# Reading an antibody interface on DNA polymerase subunit beta

The target is a protein from Actinomycetes annotated as DNA polymerase subunit beta, possibly a single domain of it. The binder is an antibody Fv. All structures and binding effects here come from calculation, with nothing measured in the laboratory.

Target sequence: MTLDDVRLHREEIIALGHRFGVRNVRVFGSVARREATASSDLDLLIDVEPGHGYFDMAAFALAVEDLLGVFTQVATEGGLKLRIRDRVLTEAVPV

Starting design: VH: QVQLTESGPGLVAPSQSLSITCTVSGFSVSKYMVHWVRQPPGKGLEWLVVIGYDDVIFYNSALKSRLSISKDNSKSQVFLKMNSLQTDDTAMYYCARMLYIDYWGQGTTLTVSS VL: DIELTQSPATLSVTPGDSVSLSCRASQSVGEYLHWYQQKSHESPRLLIKYASTLASGIPSRFSGSGSGTDFTLSINSVETEDFGMYFCQQTYLDLITFGGGTKLEIK

A model of the two together, with the target as the first chain:
């Protein structure tokens, strides 16, 4: 899965975000760095709207995985491990 | 193919602790959330606990003080421990994956009896 | 906590009948409501996710509807393999609850 392949589905991904209370969908990790292989996960950095929680994030991740056919993980800025937070925020790009 | 398999002690005396293991194949426990759910004989399903792929844990609040969950990614295993067992903890114990549960294990029976 | 009430507790039908099973939530769960079938001596099986989306490999005679607090599982033309227990599950607000179940049995 390439960054360009993900972006072909931008409108659908944003619509899934609205469905599950997820905003500001960004790509990070190997897909964002254009280093992804056939076995690479899709890593998304997201904001969660008030009144939504971990299960909304999980539901969004599963919906994107169904849409794109690639295992998808999501994180919030606060949920990133401190040692990687700055790198992730620097490399993250909008879908 | 995705599989989950529970293994446990079968019979345990009251006041002792339960330890049961879920062994998975076809997916990584570092990438999927895994639940424990139980079913007393002839009764409905009761959710116990989930561990997320990022090690976030959510418990059934009524049972939280007696439960712990952990996992070993290298062995593809998730572990449930339940303390202070009583006869009403007698049930089939399932592990299961994902938020809506797409795969269930076959279950392992726990009987709590003297 | 969100309580799920399933009705009826038992539903006796003849193969070929069409039936509806109800699940009512004590507060809105949006569309975070899922349905499972459990046959005798088997593990549960996912039928419907997100109120109305049919799970992979499930026959089209099964359908789900509803949102918020009132949900329905429908079976068009019940077949002999459909007898068993049916459970609803909610996954709203980081807690999971199951309904008490509806037993679908042969009349």
């Amino acid at each position: 899965m390439t960054l360009d392949d993900v972006r072909l589905h931008r409108e659908e991904i944003i619509a899934l975000g609205h469905r599950f209370g997820v905003r500001n969908v960004r790509v990070f990790g190997s897909v964002a760095r254009r280093e992804a292989t056939a076995s690479s996960d899709l890593d998304l950095l997201i904001d969660v709207e008030p009144g939504h929680g971990y299960f909304d994030m999980a539901a969004f991740a599963l919906a994107v995985e169904d849409l794109l056919g690639v295992f998808t993980q999501v994180a919030t800025e606060g949920g990133l491990k401190l040692r990687i937070r700055d790198r992730v925020l620097t490399e993250a790009v909008p879908v | 193919q995705v599989q989950l398999t529970e293994s446990g002690p079968g019979l345990v005396a009251p006041s002792q602790s339960l330890s049961i293991t879920c062994t998975v194949s076809g997916f990584s426990v570092s990438k999927y959330m895994v639940h424990w759910v139980r079913q007393p004989p002839g009764k409905g399903l009761e959710w116990l606990v989930v561990i997320g792929y990022d090690d976030v844990i959510f418990y059934n609040s009524a049972l939280k003080s007696r439960l712990s969950i952990s996992k070993d990614n290298s062995k593809s295993q998730v572990f449930l421990k339940m303390n202070s067992l009583q006869t009403d903890d007698t049930a089939m114990y399932y592990c299961a994956r994902m938020l809506y549960i797409d795969y269930w294990g076959q279950g392992t029976t726990l009987t709590v009896s003297s | 906590d969100i309580e799920l009430t399933q009705s009826p507790a038992t539903l006796s039908v003849t193969p070929g009948d069409s039936v509806s099973l109800s699940c009512r939530a004590s507060q809105s769960v949006g569309e975070y409501l899922h349905w499972y079938q459990q046959k005798s001596h088997e593990s549960p099986r996912l039928l419907i996710k997100y109120a109305s989306t049919l799970a992979s490999g499930i026959p089209s005679r099964f359908s789900g509807s509803g949102s918020g607090t009132d949900f329905t599982l429908s079976i068009n033309s019940v077949e002999t393999e459909d007898f068993g227990m049916y459970f609803c599950q909610q996954t709203y607000l980081d807690l999971i609850t199951f309904g008490g179940g509806t037993k679908l049995e042969i009349k």

Numbering runs sequentially along each chain. The prefixes H: and L: mark the binder's heavy and light chains, and unprefixed residues belong to the target.

The starting design sits on a largely helical surface. Target Tyr54 lies against H:Met33, H:Asp54, H:Val56 and H:Phe58, while Phe55 meets H:Val50, H:Phe58, H:Leu99 and L:Ile96. L:Asp94 hydrogen-bonds to the backbone of both aromatic residues, and CDR-H3 extends over Ala59 and Leu62. Salt bridges join H:Lys31 to Asp41, L:Glu31 to Arg19, and L:Lys49 to Asp66.

Each design is compared with the baseline, meaning the best design so far.

## 1. H:K31R

With H:K31R in CDR-H1, predicted binding is about the same. Arginine, like lysine, forms a salt bridge with Asp41 and rests against Phe71, both in target loops. Either long, positive side chain seems to serve, although H:Leu99 loses contact with Ala59. The baseline keeps lysine.

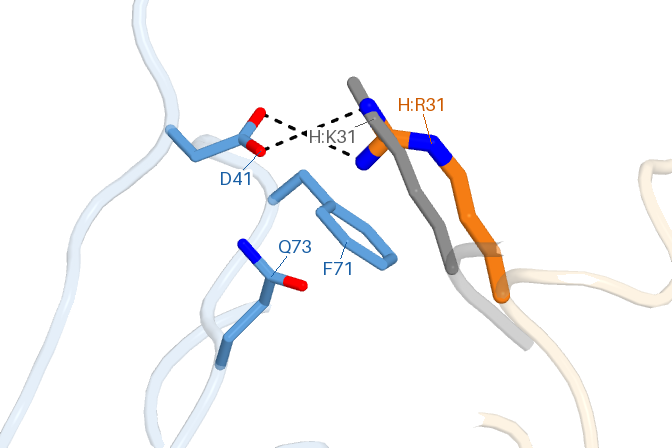
H:K31R near Asp41, Phe71 and Gln73, with the old side chain in gray, the new one in orange and target residues in blue. These views use one predicted model apiece and draw its polar contacts as dashes; the discussion ignores those that don't recur across predictions.

## 2. L:T91P

L:T91P in CDR-L3 scores level with the baseline. Threonine only grazes Phe55, whereas the proline ring settles against it. Meanwhile L:Tyr50 loses Ala59, so the gain and loss may cancel. Threonine stays.

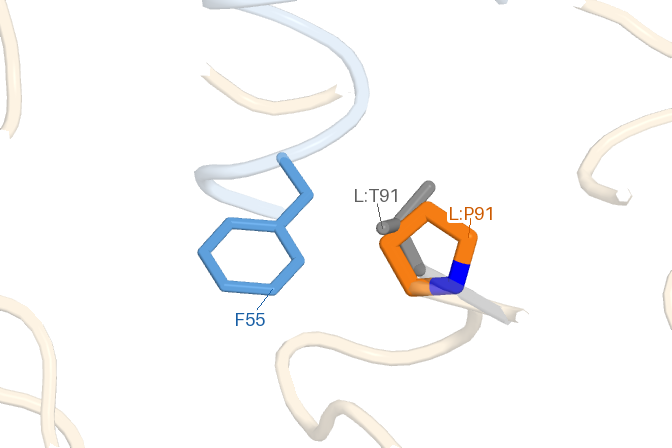
L:T91P beside target Phe55.

## 3. H:M33G

H:M33G in CDR-H1 makes the design less likely to bind, by the model. Methionine lies against Tyr54, but glycine has no side chain and holds no lasting contact. H:Leu99 also loses Ala59. The mutation probably leaves a gap beside the aromatic ring, and it is dropped.

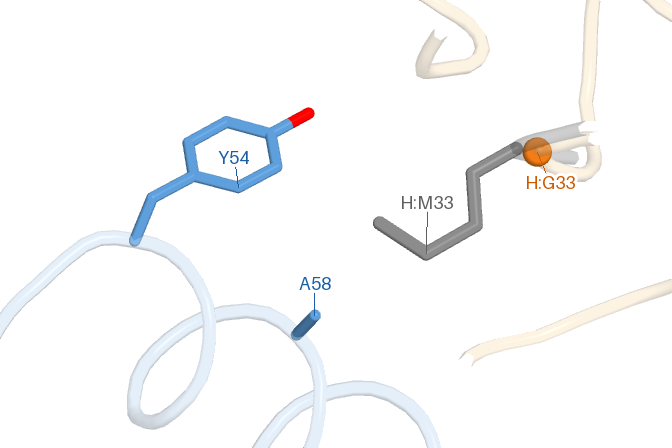
H:M33G with target Tyr54 and Ala58.

## 4. H:M33Y

Predicted binding is far weaker with H:M33Y. The model cannot place this design with confidence, so no new contacts can be read. A rigid tyrosine ring may not fit where flexible methionine meets Tyr54. With glycine also unfavorable, the position appears to want a medium-sized side chain, and methionine remains.

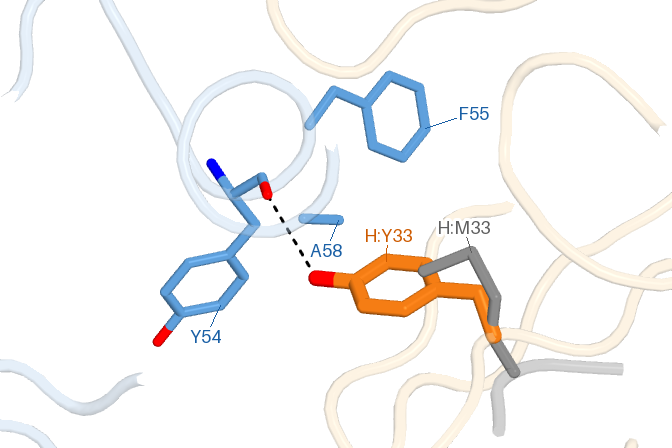
H:M33Y with target Tyr54, Phe55 and Ala58.

## 5. L:L95T

L:L95T in CDR-L3 is superior by the score. Leucine and threonine both merely brush Phe55, so the contacts do not explain the gain. One possibility is an indirect effect on the loop, which also carries L:Asp94 and L:Ile96. This design becomes the baseline.

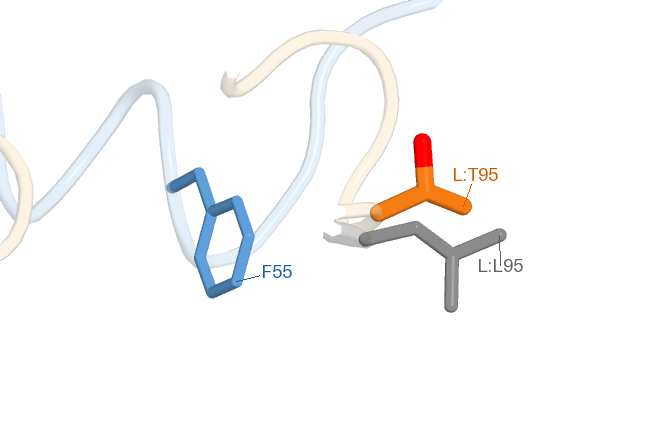
L:L95T near target Phe55.

## 6. H:F58W and L:D94A

Combining H:F58W in CDR-H2 with L:D94A in CDR-L3 makes the design much less likely to bind, by the model. No reliable pose emerges. In the baseline, H:Phe58 touches Tyr54 and Phe55, while L:Asp94 lies along Gly53, Tyr54 and Phe55 and hydrogen-bonds to the backbone of the last two.

An aspartate side chain is a good acceptor for backbone NH groups, a role alanine cannot fill. Tryptophan may also crowd the target's rings. Either change could be responsible, and neither is kept.

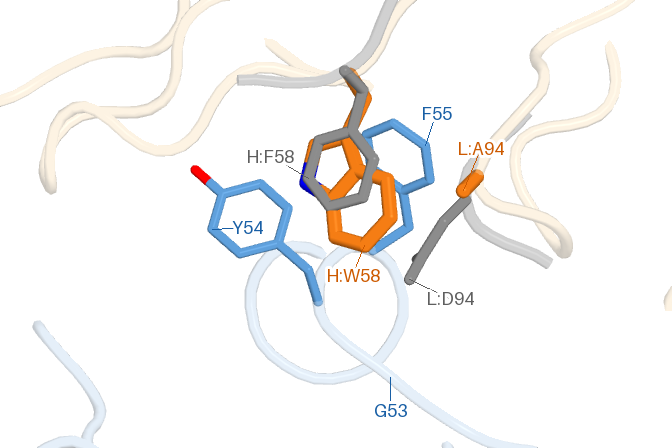
L:D94A and H:F58W around target Gly53, Tyr54 and Phe55.

## 7. H:L99K

H:L99K in CDR-H3 is far inferior by the score. Leucine covers the nonpolar side chains of Phe55 and Ala59, whereas the lysine design has no dependable placement. Burying a charge against this patch would cost favorable interactions with water, which probably explains the result. Leucine is retained.

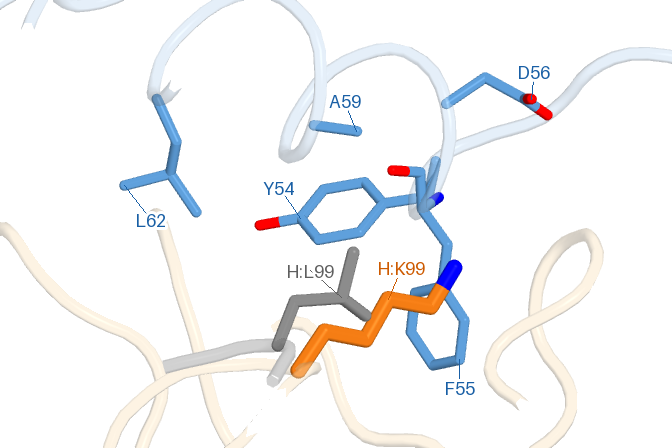
H:L99K laid onto the earlier design's pose, with target Tyr54, Phe55, Asp56, Ala59 and Leu62.

## 8. L:T95Y

L:T95Y leaves predicted binding essentially unchanged. Tyrosine, like threonine, only skims Phe55. Since a small and a large side chain do equally well, size alone is unlikely to explain the earlier gain over leucine. Both carry a hydroxyl group, which might suit the position, but the baseline keeps threonine.

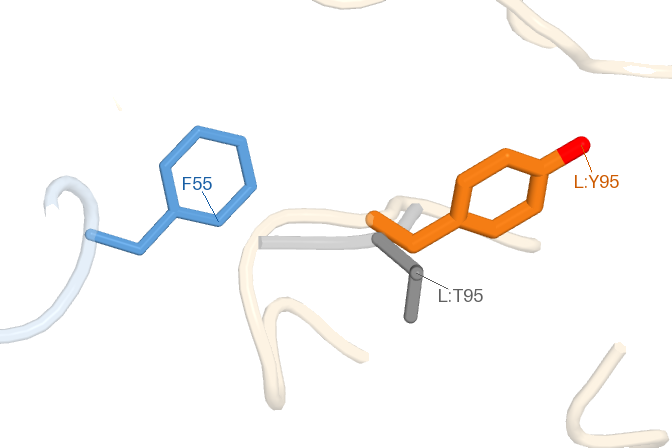
L:T95Y near target Phe55.

## 9. H:L99F

With H:L99F, the design is about as likely to bind as the baseline, by the model. Phenylalanine preserves leucine's contacts with Phe55 and Ala59, supporting the idea that this site needs a hydrophobic residue.

The surroundings shift, however. H:Tyr32 trades Phe71 for Leu62, L:Thr91 gains Phe55, and L:Leu93 reaches Gly51. H:Lys31 loses its salt bridge to Asp41, and H:Phe58 loses Phe55. The rearrangement brings no net benefit, so leucine stays.

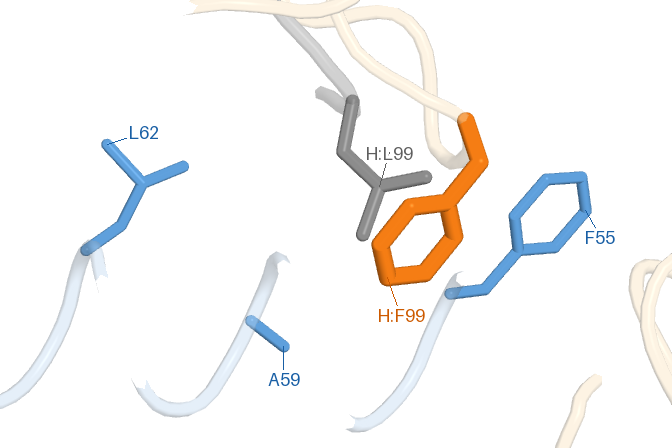
H:L99F with target Phe55, Ala59 and Leu62.

## 10. H:D54E

The score hardly moves with H:D54E in CDR-H2. Aspartate touches and hydrogen-bonds to Tyr54, while the longer glutamate gives up both interactions and only brushes Lys81. Next door, H:Tyr53 loses its hydrogen bond to the Val74 backbone but bonds to Tyr54 through its own backbone, which may compensate. The baseline is unchanged.

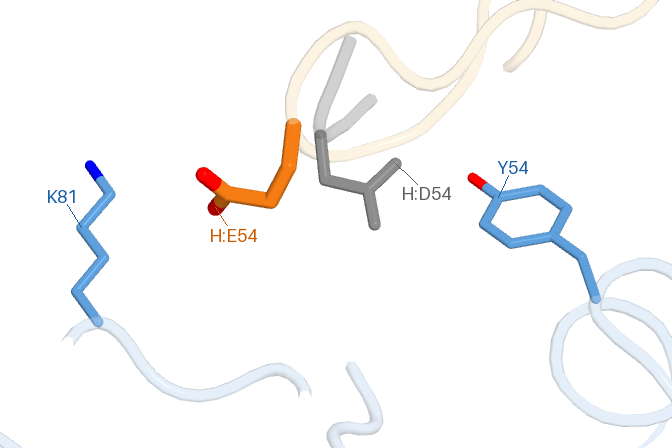
H:D54E with target Tyr54 and Lys81.

## 11. H:F58D and L:I96E

H:F58D together with L:I96E gives much weaker predicted binding. The model finds no convincing arrangement for the complex. Originally H:Phe58 meets Tyr54 and Phe55, and L:Ile96 in CDR-L3 meets Phe55. Replacing both with acids probably spoils the hydrophobic lining around these rings, though the individual effects cannot be separated. Both mutations are discarded.

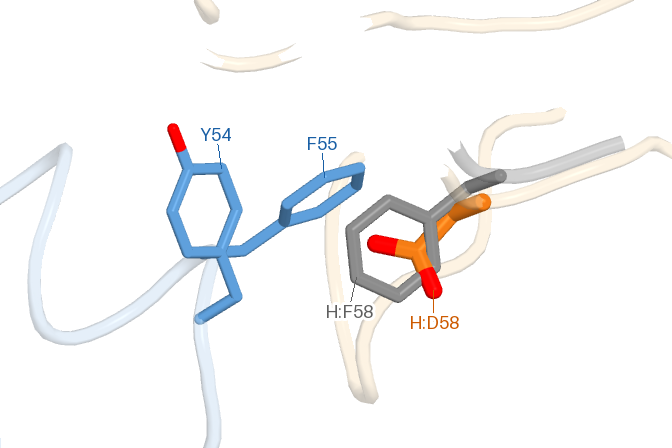
H:F58D beside target Tyr54 and Phe55.

## 12. H:K31A

H:K31A is inferior by the score. Alanine still touches Phe71 but cannot form the salt bridge to Asp41. Elsewhere, L:Glu31 loses its packing against Arg19, and the H:Tyr53 backbone gains a hydrogen bond to Tyr54. Since arginine is tolerated and alanine is not, positive charge probably helps here. Lysine remains.

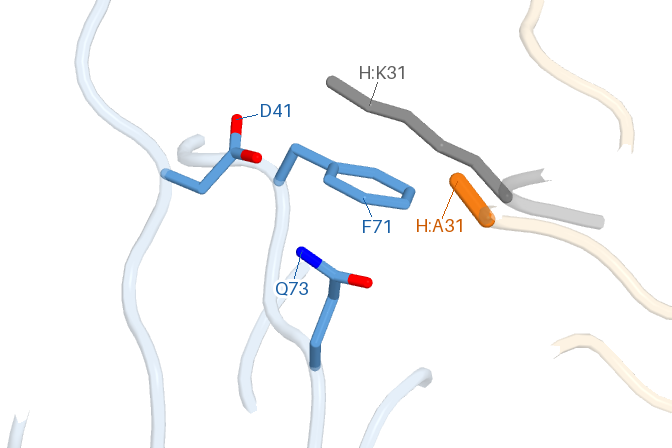
H:K31A with target Asp41, Phe71 and Gln73.

## 13. H:M33G

H:M33G, now on the baseline carrying L:Thr95, makes predicted binding far weaker. Methionine's contact with Tyr54 is removed, and this time no trustworthy pose results. The direction agrees with design 3, again suggesting that this space needs filling, although the contacts do not explain the larger penalty. Methionine stays.

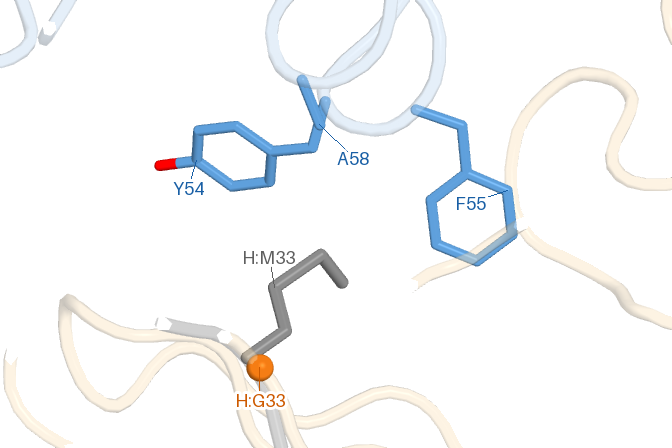
H:M33G with target Tyr54, Phe55 and Ala58.

## 14. L:T91V

The L:T91V design is less likely to bind, by the model. Valine has nearly the shape of threonine, and both make only glancing contact with Phe55, so the contacts offer no explanation. Loss of the hydroxyl cannot be the whole story, because proline also lacks it and is tolerated in design 2. The mutation is dropped.

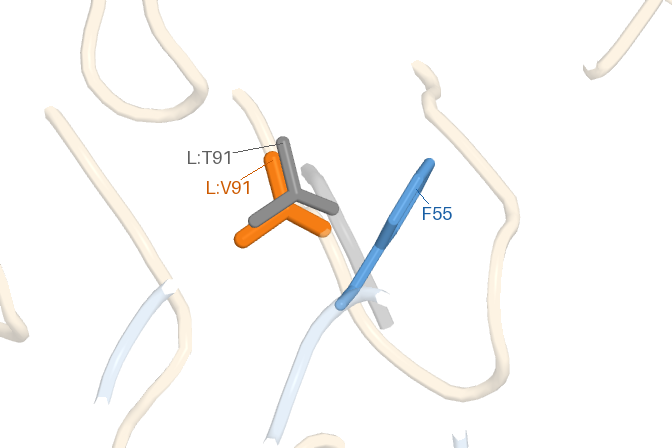
L:T91V beside target Phe55.

## 15. H:Y53W and L:T53E

Predicted binding is stronger with H:Y53W in CDR-H2 and L:T53E in CDR-L2. H:Tyr53 hydrogen-bonds to the backbone of Val74 in a target strand. Tryptophan instead lies against Tyr54 and hydrogen-bonds to it through the binder's backbone. On the light chain, threonine has no stable target contact, whereas glutamate forms a salt bridge with Arg19. H:Leu99 also gains Ala58.

Broader aromatic contact and an added charge pair are both plausible benefits, but neither mutation is tested alone. Both enter the baseline.

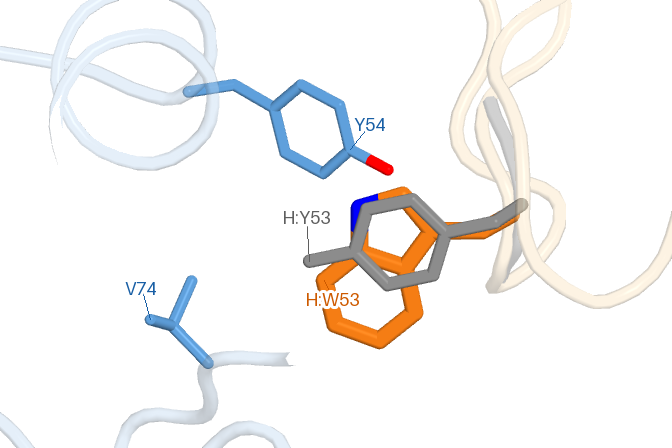
H:Y53W with target Tyr54 and Val74.

## 16. H:I101H

H:I101H in CDR-H3 makes no appreciable difference to predicted binding. Neither isoleucine nor histidine keeps contact with the target, which probably explains the tolerance. H:Leu99 loses Ala58 without an evident cost. The baseline retains isoleucine.

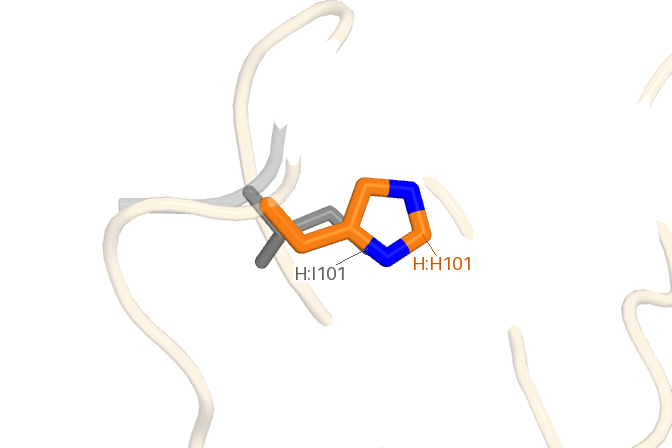
H:I101H, with no target residue close enough to be drawn.

## 17. H:Y100W

By the score, H:Y100W in CDR-H3 is on a par with the baseline. Both rings rest against Leu62, and the larger one finds no additional partner, while H:Leu99 again loses Ala58. Tyrosine seems to provide enough surface already, and it stays.

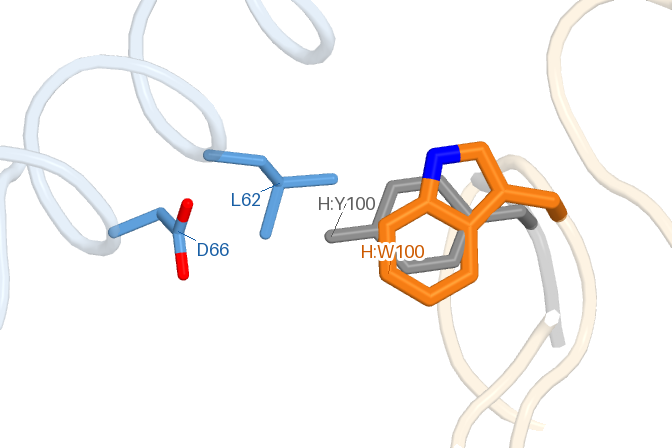
H:Y100W with target Leu62 and Asp66.

## 18. L:I96V

L:I96V in CDR-L3 makes the design more likely to bind, by the model. Both side chains pack against Phe55, so the contacts alone do not account for the gain. Valine is one carbon smaller and may fit the ring more comfortably while staying hydrophobic. The mutation is carried forward.

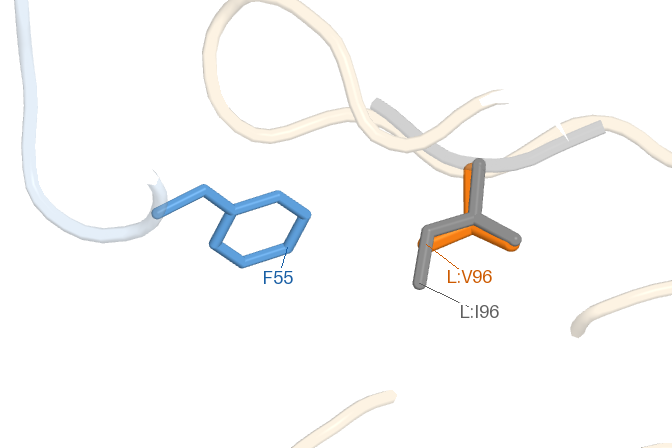
L:I96V beside target Phe55.

## The resulting design

Design 18 is the best overall, carrying H:Y53W, L:T53E, L:L95T and L:I96V. Its predicted binding is far stronger than that of the starting design, and its interface is modelled with confidence.

Final design: VH: QVQLTESGPGLVAPSQSLSITCTVSGFSVSKYMVHWVRQPPGKGLEWLVVIGWDDVIFYNSALKSRLSISKDNSKSQVFLKMNSLQTDDTAMYYCARMLYIDYWGQGTTLTVSS VL: DIELTQSPATLSVTPGDSVSLSCRASQSVGEYLHWYQQKSHESPRLLIKYASELASGIPSRFSGSGSGTDFTLSINSVETEDFGMYFCQQTYLDTVTFGGGTKLEIK

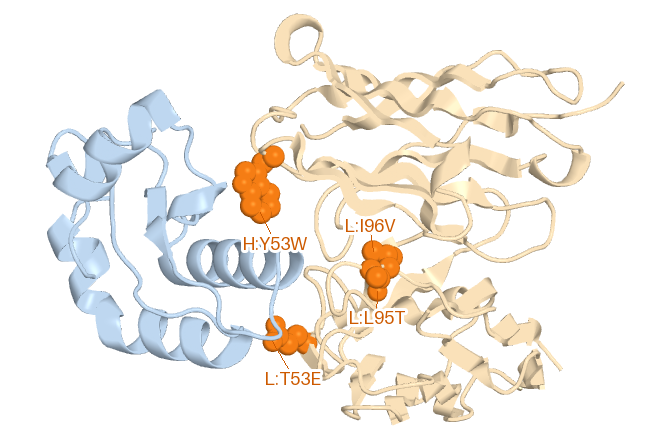
The whole final complex, with the target in pale blue, the binder in pale orange and side chains that differ from the start as orange spheres.

## What the target wants from a binder

The predictions favor a close-fitting, mostly hydrophobic enclosure around Tyr54 and Phe55. It includes methionine at H:33, which meets Phe55 in the final model, and leucine or phenylalanine at H:99. Valine is preferred to isoleucine at L:96. H:Phe58 and the backbone-binding L:Asp94 are worth preserving, although each is changed only alongside another mutation. Farther along, either tyrosine or tryptophan at H:100 covers Leu62.

Around this core, the model favors complementary charge: lysine or arginine at H:31 for Asp41, and glutamates at L:31 and L:53 for Arg19, with the untested L:Lys49 pairing with Asp66. The evidence for L:Glu53 is shared with H:Trp53, which adds aromatic contact with Tyr54. At L:95, threonine or tyrosine is favored over leucine, despite little direct contact.

The changes to avoid, according to the predictions, are glycine or tyrosine at H:33, alanine at H:31, valine at L:91, and new charges in the hydrophobic lining, whether lysine at H:99 or acids at H:58 and L:96 together. Extra bulk alone brings no predicted reward at H:99, H:100 or L:95, so a side chain should be chosen for its fit and chemistry before its size.